# Editing a minibinder against the molybdopterin synthase sulfur carrier subunit

The target is the molybdopterin synthase sulfur carrier subunit from Gammaproteobacteria, a small protein that delivers sulfur during molybdenum cofactor biosynthesis.

Target sequence: MRITVLYFASLADKAQQGQQQLDLADNISLSELYAQLKQQHGLALDTAKVRVAINDEFASWDDAINDGDTIAFIPPVAGG

Starting binder, 81 residues: MSLKERLRRVYREPLRKYGNTPAASTRKFQNPKRELEVLLRIGLKGDESTQKEVLEKMKSSAERMKEVVEEAKERLKKNNQ

Predicted complex (target, then binder):
Amino acid sequence: MRITVLYFASLADKAQQGQQQLDLADNISLSELYAQLKQQHGLALDTAKVRVAINDEFASWDDAINDGDTIAFIPPVAGG
Amino acid sequence: MSLKERLRRVYREPLRKYGNTPAASTRKFQNPKRELEVLLRIGLKGDESTQKEVLEKMKSSAERMKEVVEEAKERLKKNNQ
């Protein structure tokens, strides 16, 4: 399946891009996806600290991903 | 496609990442405008609790947009001098 990832704030700097398109195996979860991206880009934040959204709705880390989804990873607000 | 074309692509990609003049890469890859747009849509679809969370997160994105405006003001002032 093909998806789009949006990186908010400092995550964009770590990923060296604000947006990334990916081809994924079917049945991958949000937490599995983030674990792969964390390893690929050296992201430091764990899922406990990051808010995730699918198609402009906040989501659970256990939620399934469908073909064509846009997934936003939103780190905690600094200085907030 | 030929082997030579494959090698050229692999060679170019690594060199560009390490290459000089990463002026675009020394700037933050952040997009506060898009962040605000996404956050607004999340809030519009969500309940009051979601909207409170969205507004708090928007403060960071809005501050970075304010920096963009201040930079634009400086560039416009230089044009008038």

The site combines strand residues, including the target's Leu6, Phe8 and Arg51, with loops bearing Ala9, Asp56, Glu57, Phe58 and Val77. The binder covers it with its second and third helices. All structures and outcomes here are computed rather than measured, by predicting each complex and assessing its interface.

Each mutant is compared with the reference, the best design so far, which is initially the starting binder.

## p.Asn31Asp

What does a negative charge at position 31 in helix 2 do?

The edit is predicted to be neutral. Neither asparagine nor aspartate makes a lasting contact with the target, which probably explains the tolerance.

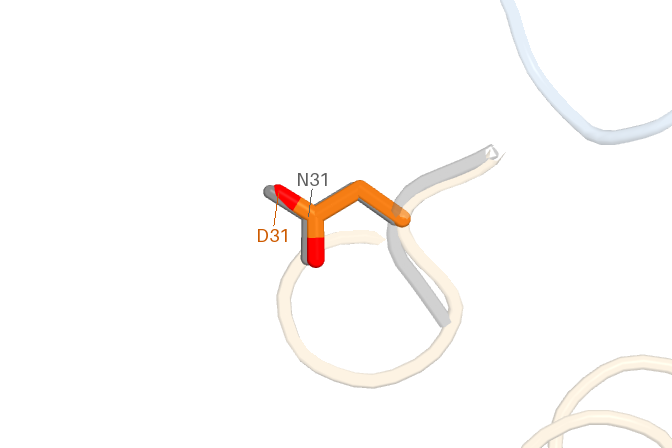
p.Asn31Asp, with no target residue near enough to draw; close-ups show old side chains in gray, new ones in orange and target residues in blue. The close-ups each come from a single predicted structure, whose polar contacts are dashed; some don't hold up in repeat predictions, and the text doesn't count them.

## p.Gln30Leu

Can leucine stand in for Gln30 in helix 2?

Predicted binding is reduced. Glutamine rests against the target's Ala9 and Asp13 and hydrogen-bonds to Asp13, whereas nonpolar leucine only grazes them. The binder's neighboring Phe29 also loses its contacts with target Ala12 and Asp13.

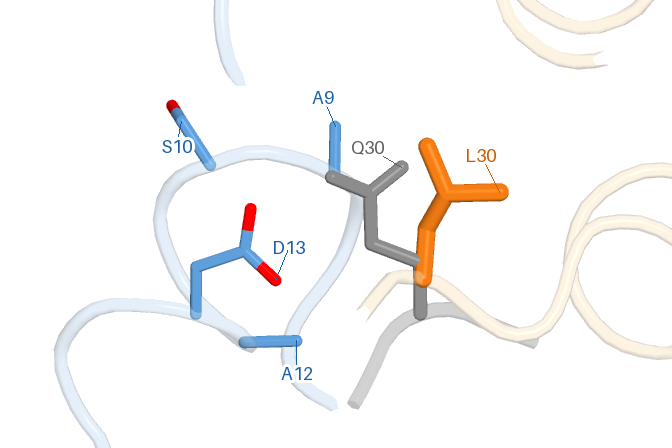
p.Gln30Leu beside target Ala9 and Asp13.

## p.Val38Ala

What follows from trimming Val38 in helix 2 to alanine?

The calculation strongly disfavors it. Valine lies against the target's Phe8, and the mutant cannot be placed reliably on the target. The two lost methyl groups may be needed to cover that ring.

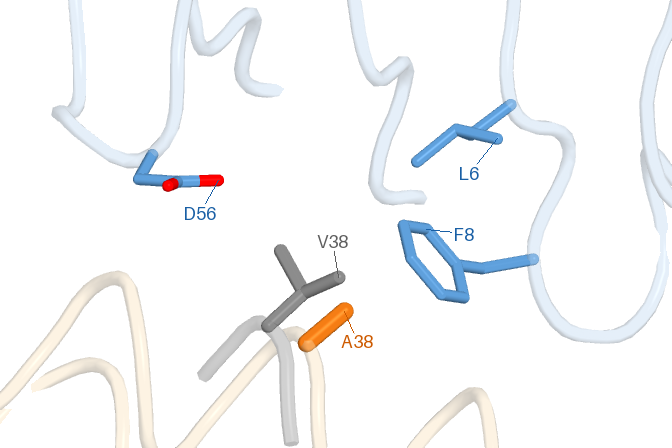
p.Val38Ala with target Leu6, Phe8 and Asp56.

## p.Lys45Asn

How does a shorter, uncharged residue fare at position 45 in helix 2?

Predicted binding is essentially unchanged. Lysine hydrogen-bonds to the backbone of target Asn55 and touches Asp56 and Glu57. Asparagine bonds to the Asp56 backbone instead and still touches Glu57, while binder Ile42 gains contact with target Ala53. The trade appears even.

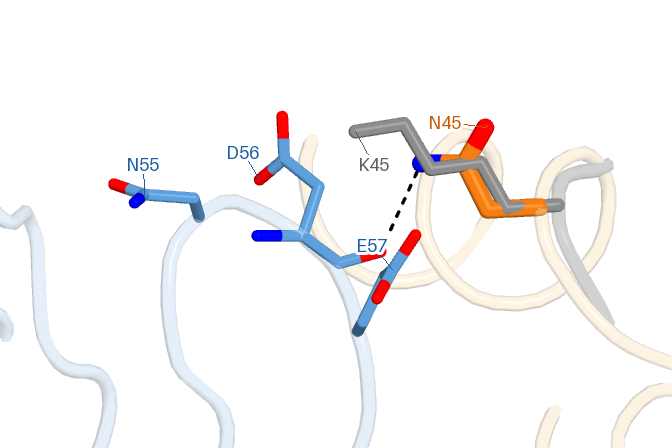
p.Lys45Asn beside target Asn55, Asp56 and Glu57.

## p.Lys45Arg

And arginine at the same position?

This too is predicted to be neutral. Arginine forms a salt bridge with target Glu57 but gives up the bond to Asn55, perhaps cancelling the gain. The reference keeps Lys45.

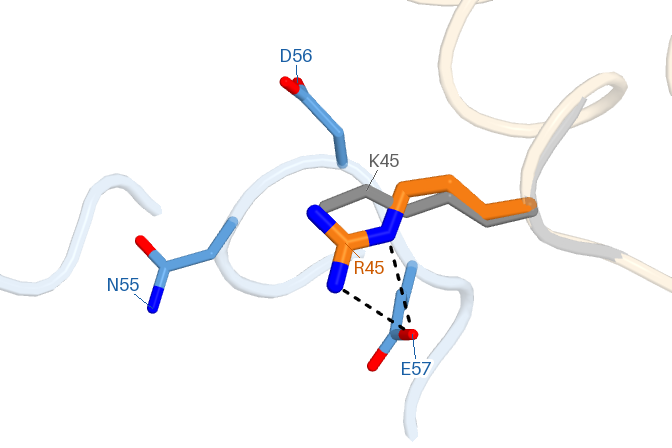
p.Lys45Arg beside target Asn55, Asp56 and Glu57.

## p.Phe29Thr

What happens when small, polar threonine replaces Phe29 in helix 2?

The modelled interface deteriorates. Phenylalanine lies across target Ala12, Asp13, Gln16 and Gln17, and its backbone hydrogen-bonds to Asp13. Threonine keeps both glutamine contacts and bonds to the Ala12 backbone, which apparently does not make up for losing Asp13.

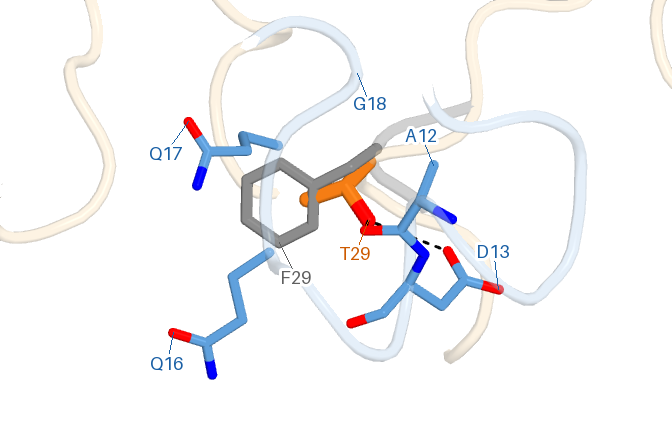
p.Phe29Thr with target Ala12, Asp13, Gln16 and Gln17.

## p.Phe29Arg

Does long, charged arginine suit position 29?

Predicted affinity falls. The binder shifts, and arginine adds a hydrogen bond to the backbone of target Gln16. It keeps the backbone bond to Asp13 but no longer nestles against that residue, suggesting a poorer fit than the flat ring.

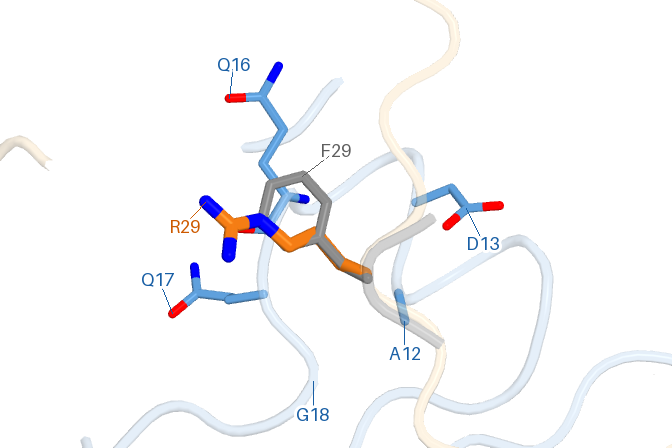
p.Phe29Arg with target Ala12, Asp13, Gln16 and Gln17.

## p.Phe29Val

What about valine, a compact hydrophobic residue?

The calculation disfavors it. The binder moves and gains backbone hydrogen bonds from its Arg27 to target Gln16 and from its Gln30 to target Asp13. Valine retains most of phenylalanine's contacts, but the missing packing against Asp13 may outweigh those gains.

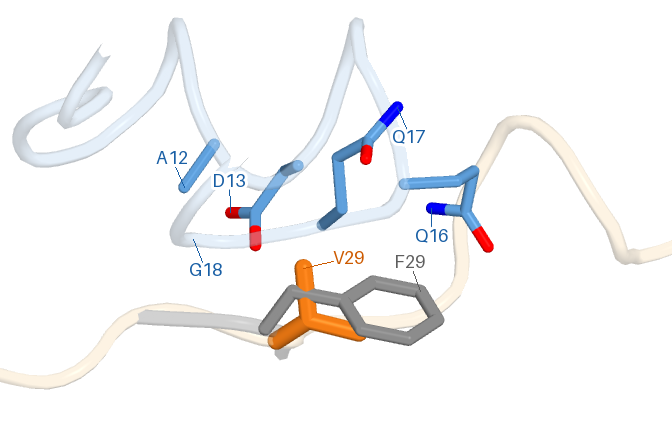
p.Phe29Val with target Ala12, Asp13, Gln16 and Gln17.

## p.Gln30Met

Can methionine, similar in length, replace Gln30?

The edit is predicted to be strongly deleterious. No dependable binding arrangement emerges. Methionine lacks glutamine's amide, so the hydrogen bond to target Asp13 plausibly matters more than length.

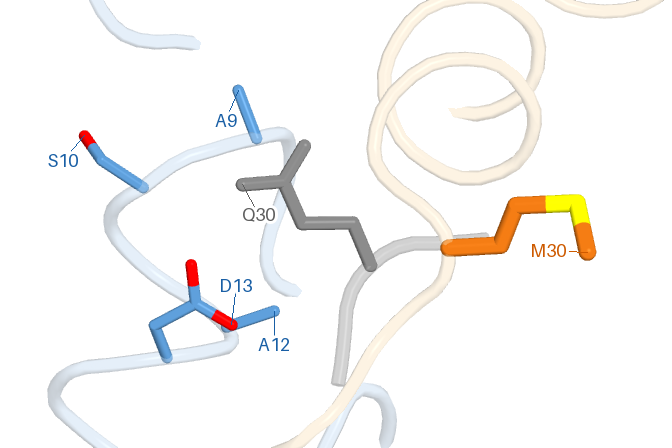
p.Gln30Met laid onto the reference pose, near target Ala9 and Asp13.

## p.Leu39Phe

What does an aromatic ring do at position 39 in helix 2?

Predicted binding is improved, and this mutant becomes the reference. Leucine touches only target Phe8, while phenylalanine also reaches Ile74, probably covering these hydrophobic strand residues more fully. Binder Glu53 loses its packing against target Arg51, apparently an affordable cost.

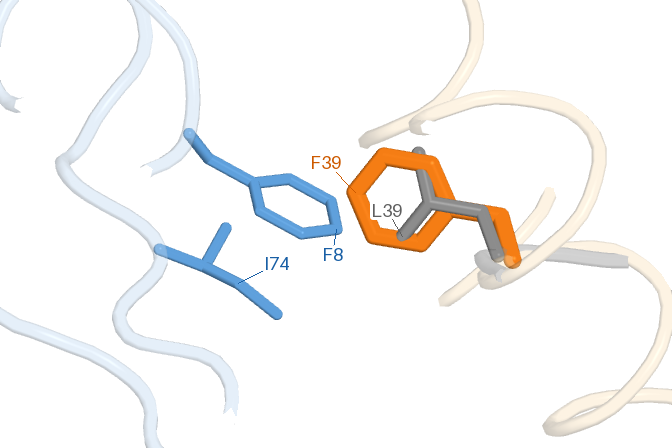
p.Leu39Phe with target Phe8 and Ile74.

## p.Glu35Lys

With Phe39 carried forward, what comes of reversing the charge at position 35 in helix 2?

Predicted affinity falls sharply. Glutamate sits against target Phe8 and hydrogen-bonds to the Ala9 backbone. A lysine side chain cannot accept a hydrogen bond, which may be why the mutant finds no reliable placement.

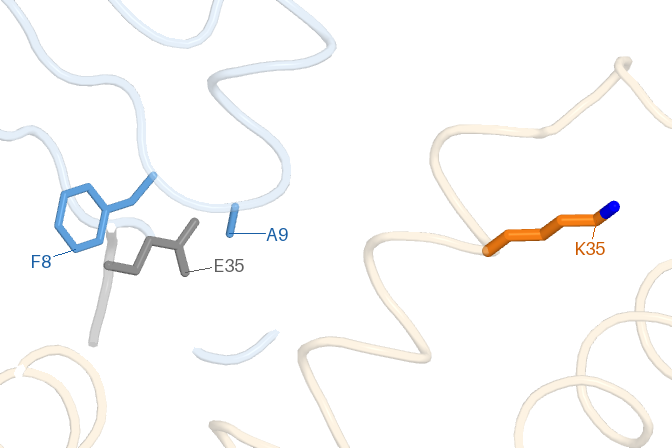
p.Glu35Lys laid onto the reference pose, near target Phe8 and Ala9.

## p.Asp47Ser

Does it matter if Asp47, in a binder loop, becomes serine?

The calculation strongly disfavors the change. Aspartate has no persistent target contact, yet the mutant's position on the target becomes uncertain. Contacts do not explain this; the loop might help align helices 2 and 3.

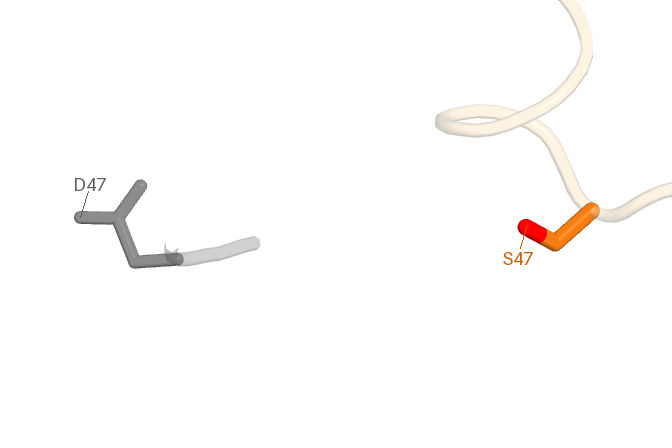
p.Asp47Ser laid onto the reference pose, with no target residue near enough to draw.

## p.Phe29Leu

Is leucine, bulkier than valine, a substitute for Phe29?

Predicted binding is reduced. The binder shifts, and leucine keeps the backbone bond to target Asp13 and the contacts with Gln16 and Gln17, but loses packing against Ala12 and Asp13. The ring's breadth seems to matter.

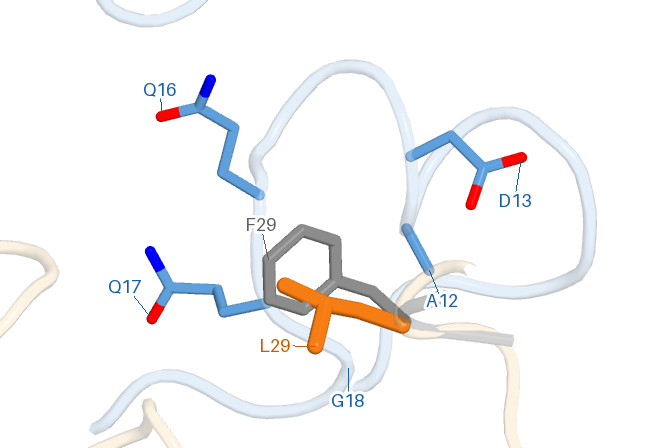
p.Phe29Leu with target Ala12, Asp13, Gln16 and Gln17.

## p.Arg34Tyr

How does tyrosine compare with Arg34 in helix 2?

The modelled interface deteriorates. Arginine lies against target Leu6 and hydrogen-bonds to Gln19 and the Gly18 backbone. Tyrosine retains only the Leu6 contact, suggesting that arginine's polar tip contributes.

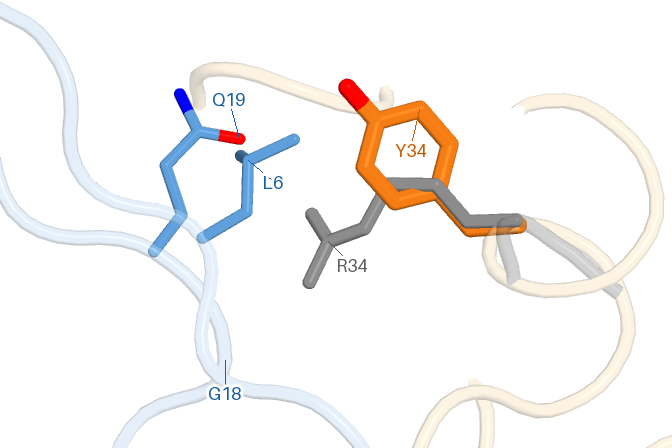
p.Arg34Tyr with target Leu6, Gly18 and Gln19.

## p.Gln30Ile

What does branched isoleucine do at position 30?

Predicted affinity falls steeply. Isoleucine touches target Ala9 but not Asp13. Binder Phe29 also loses Asp13, and binder Arg64 loses Ala9, although Glu53 regains its packing on target Arg51. Glutamine's hydrogen bond may hold this edge together.

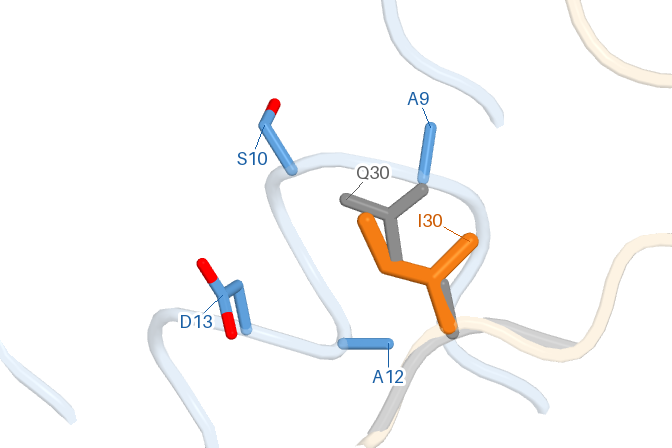
p.Gln30Ile beside target Ala9 and Asp13.

## p.Arg34Asn

Can a short polar residue serve at position 34?

The edit is predicted to be highly deleterious. The mutant has no trustworthy docked arrangement. Asparagine can form hydrogen bonds but is probably too short to span target Leu6, Gly18 and Gln19 as arginine does.

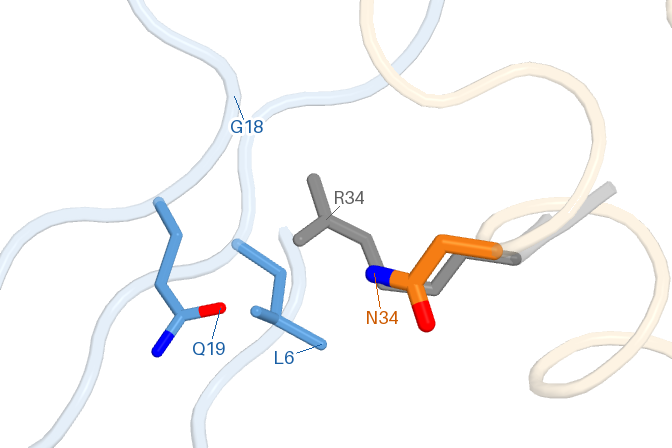
p.Arg34Asn with target Leu6, Gly18 and Gln19.

## p.Arg41Glu

What happens when Arg41 in helix 2 turns acidic?

Predicted binding is greatly reduced. Arginine forms a salt bridge with target Asp56, and with glutamate the complex cannot be modelled with confidence. Repulsion between two carboxylates is a likely cause.

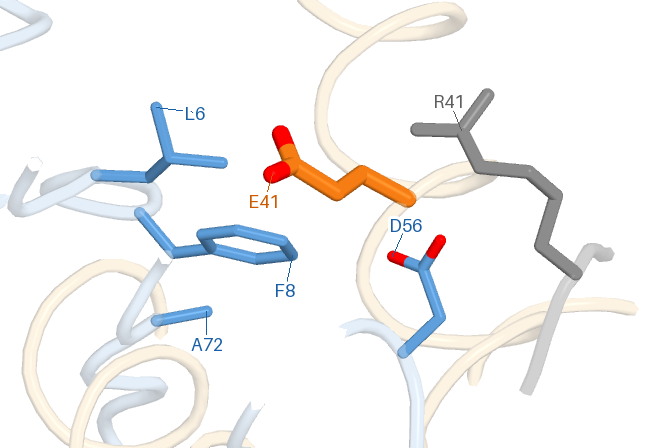
p.Arg41Glu laid onto the reference pose, near target Leu6, Phe8 and Asp56.

## p.Glu37Lys

And when Glu37 in the same helix turns basic?

Predicted affinity rises, making this mutant the reference. Neither residue keeps a contact with the target, but the binder shifts: its Lys57 gains target Ile74, while its Phe29 loses Ala12 and Asp13. These contacts do not clearly explain the gain, though added positive charge may suit the acidic residues of the site.

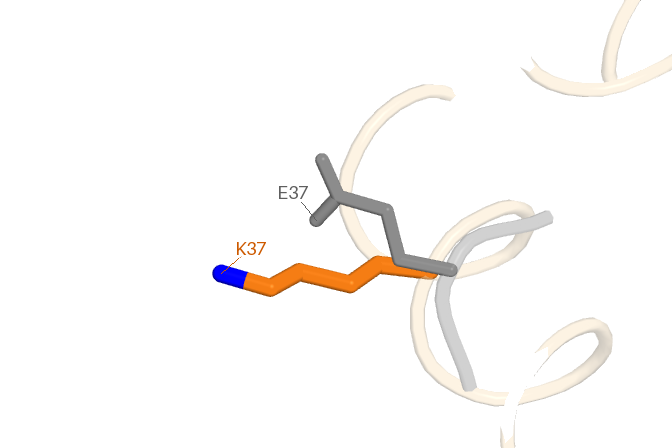
p.Glu37Lys, with no target residue near enough to draw.

## p.Tyr11Ile

What is the effect of isoleucine in place of Tyr11, in helix 1?

It is strongly disfavored by the calculation. Neither side chain steadily touches the target, so contacts offer no explanation. Tyrosine might support the binder's own fold.

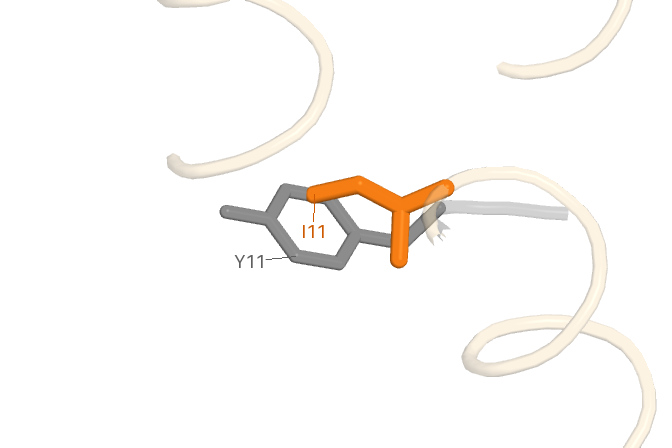
p.Tyr11Ile, with no target residue near enough to draw.

## p.Glu37Lys + p.Leu39Phe

The best design carries these two edits. Its predicted binding is much improved over the start, and its interface is modelled with confidence.

Final sequence: MSLKERLRRVYREPLRKYGNTPAASTRKFQNPKRELKVFLRIGLKGDESTQKEVLEKMKSSAERMKEVVEEAKERLKKNNQ

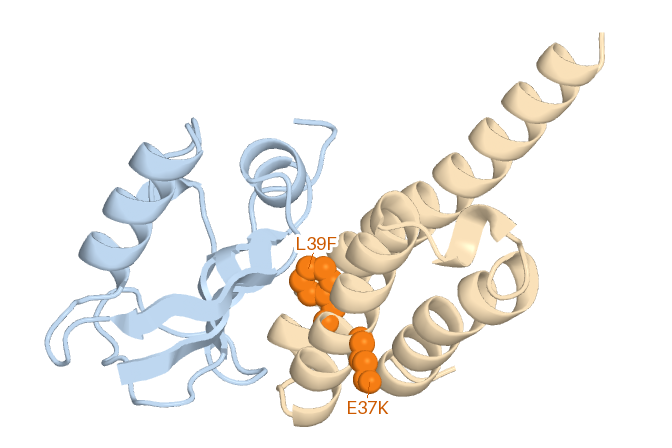
The final complex, with the target pale blue, the binder pale orange and the side chains of p.Glu37Lys + p.Leu39Phe as orange spheres.

## What this target wants from a binder

The predictions favor a hydrophobic center, with binder Val38 and Phe39 on target Phe8 and the aromatic ring extending to Ile74. Binder Ile42, Thr50 and Val54 cover target Phe58, Glu53 pairs with target Arg51, Lys57 and Ser60 meet target Val77, and Arg64 meets target Ala9, though no edit tests these positions.

Around that center, they favor matched polar groups: binder Glu35 for the backbone of target Ala9, and Arg41 for target Asp56. Lysine is preferred to glutamate at 37, while position 45 accepts lysine, arginine or asparagine. Binder Phe29, Gln30 and Arg34 outperform every replacement tried, although they are not among the final design's confident contacts.

The calculations argue against shrinking Val38, reversing the charge at 35 or 41, and putting a nonpolar residue at 30. They also caution against assuming that residues away from the target are free to change, since replacing Tyr11 or Asp47 greatly reduces predicted binding.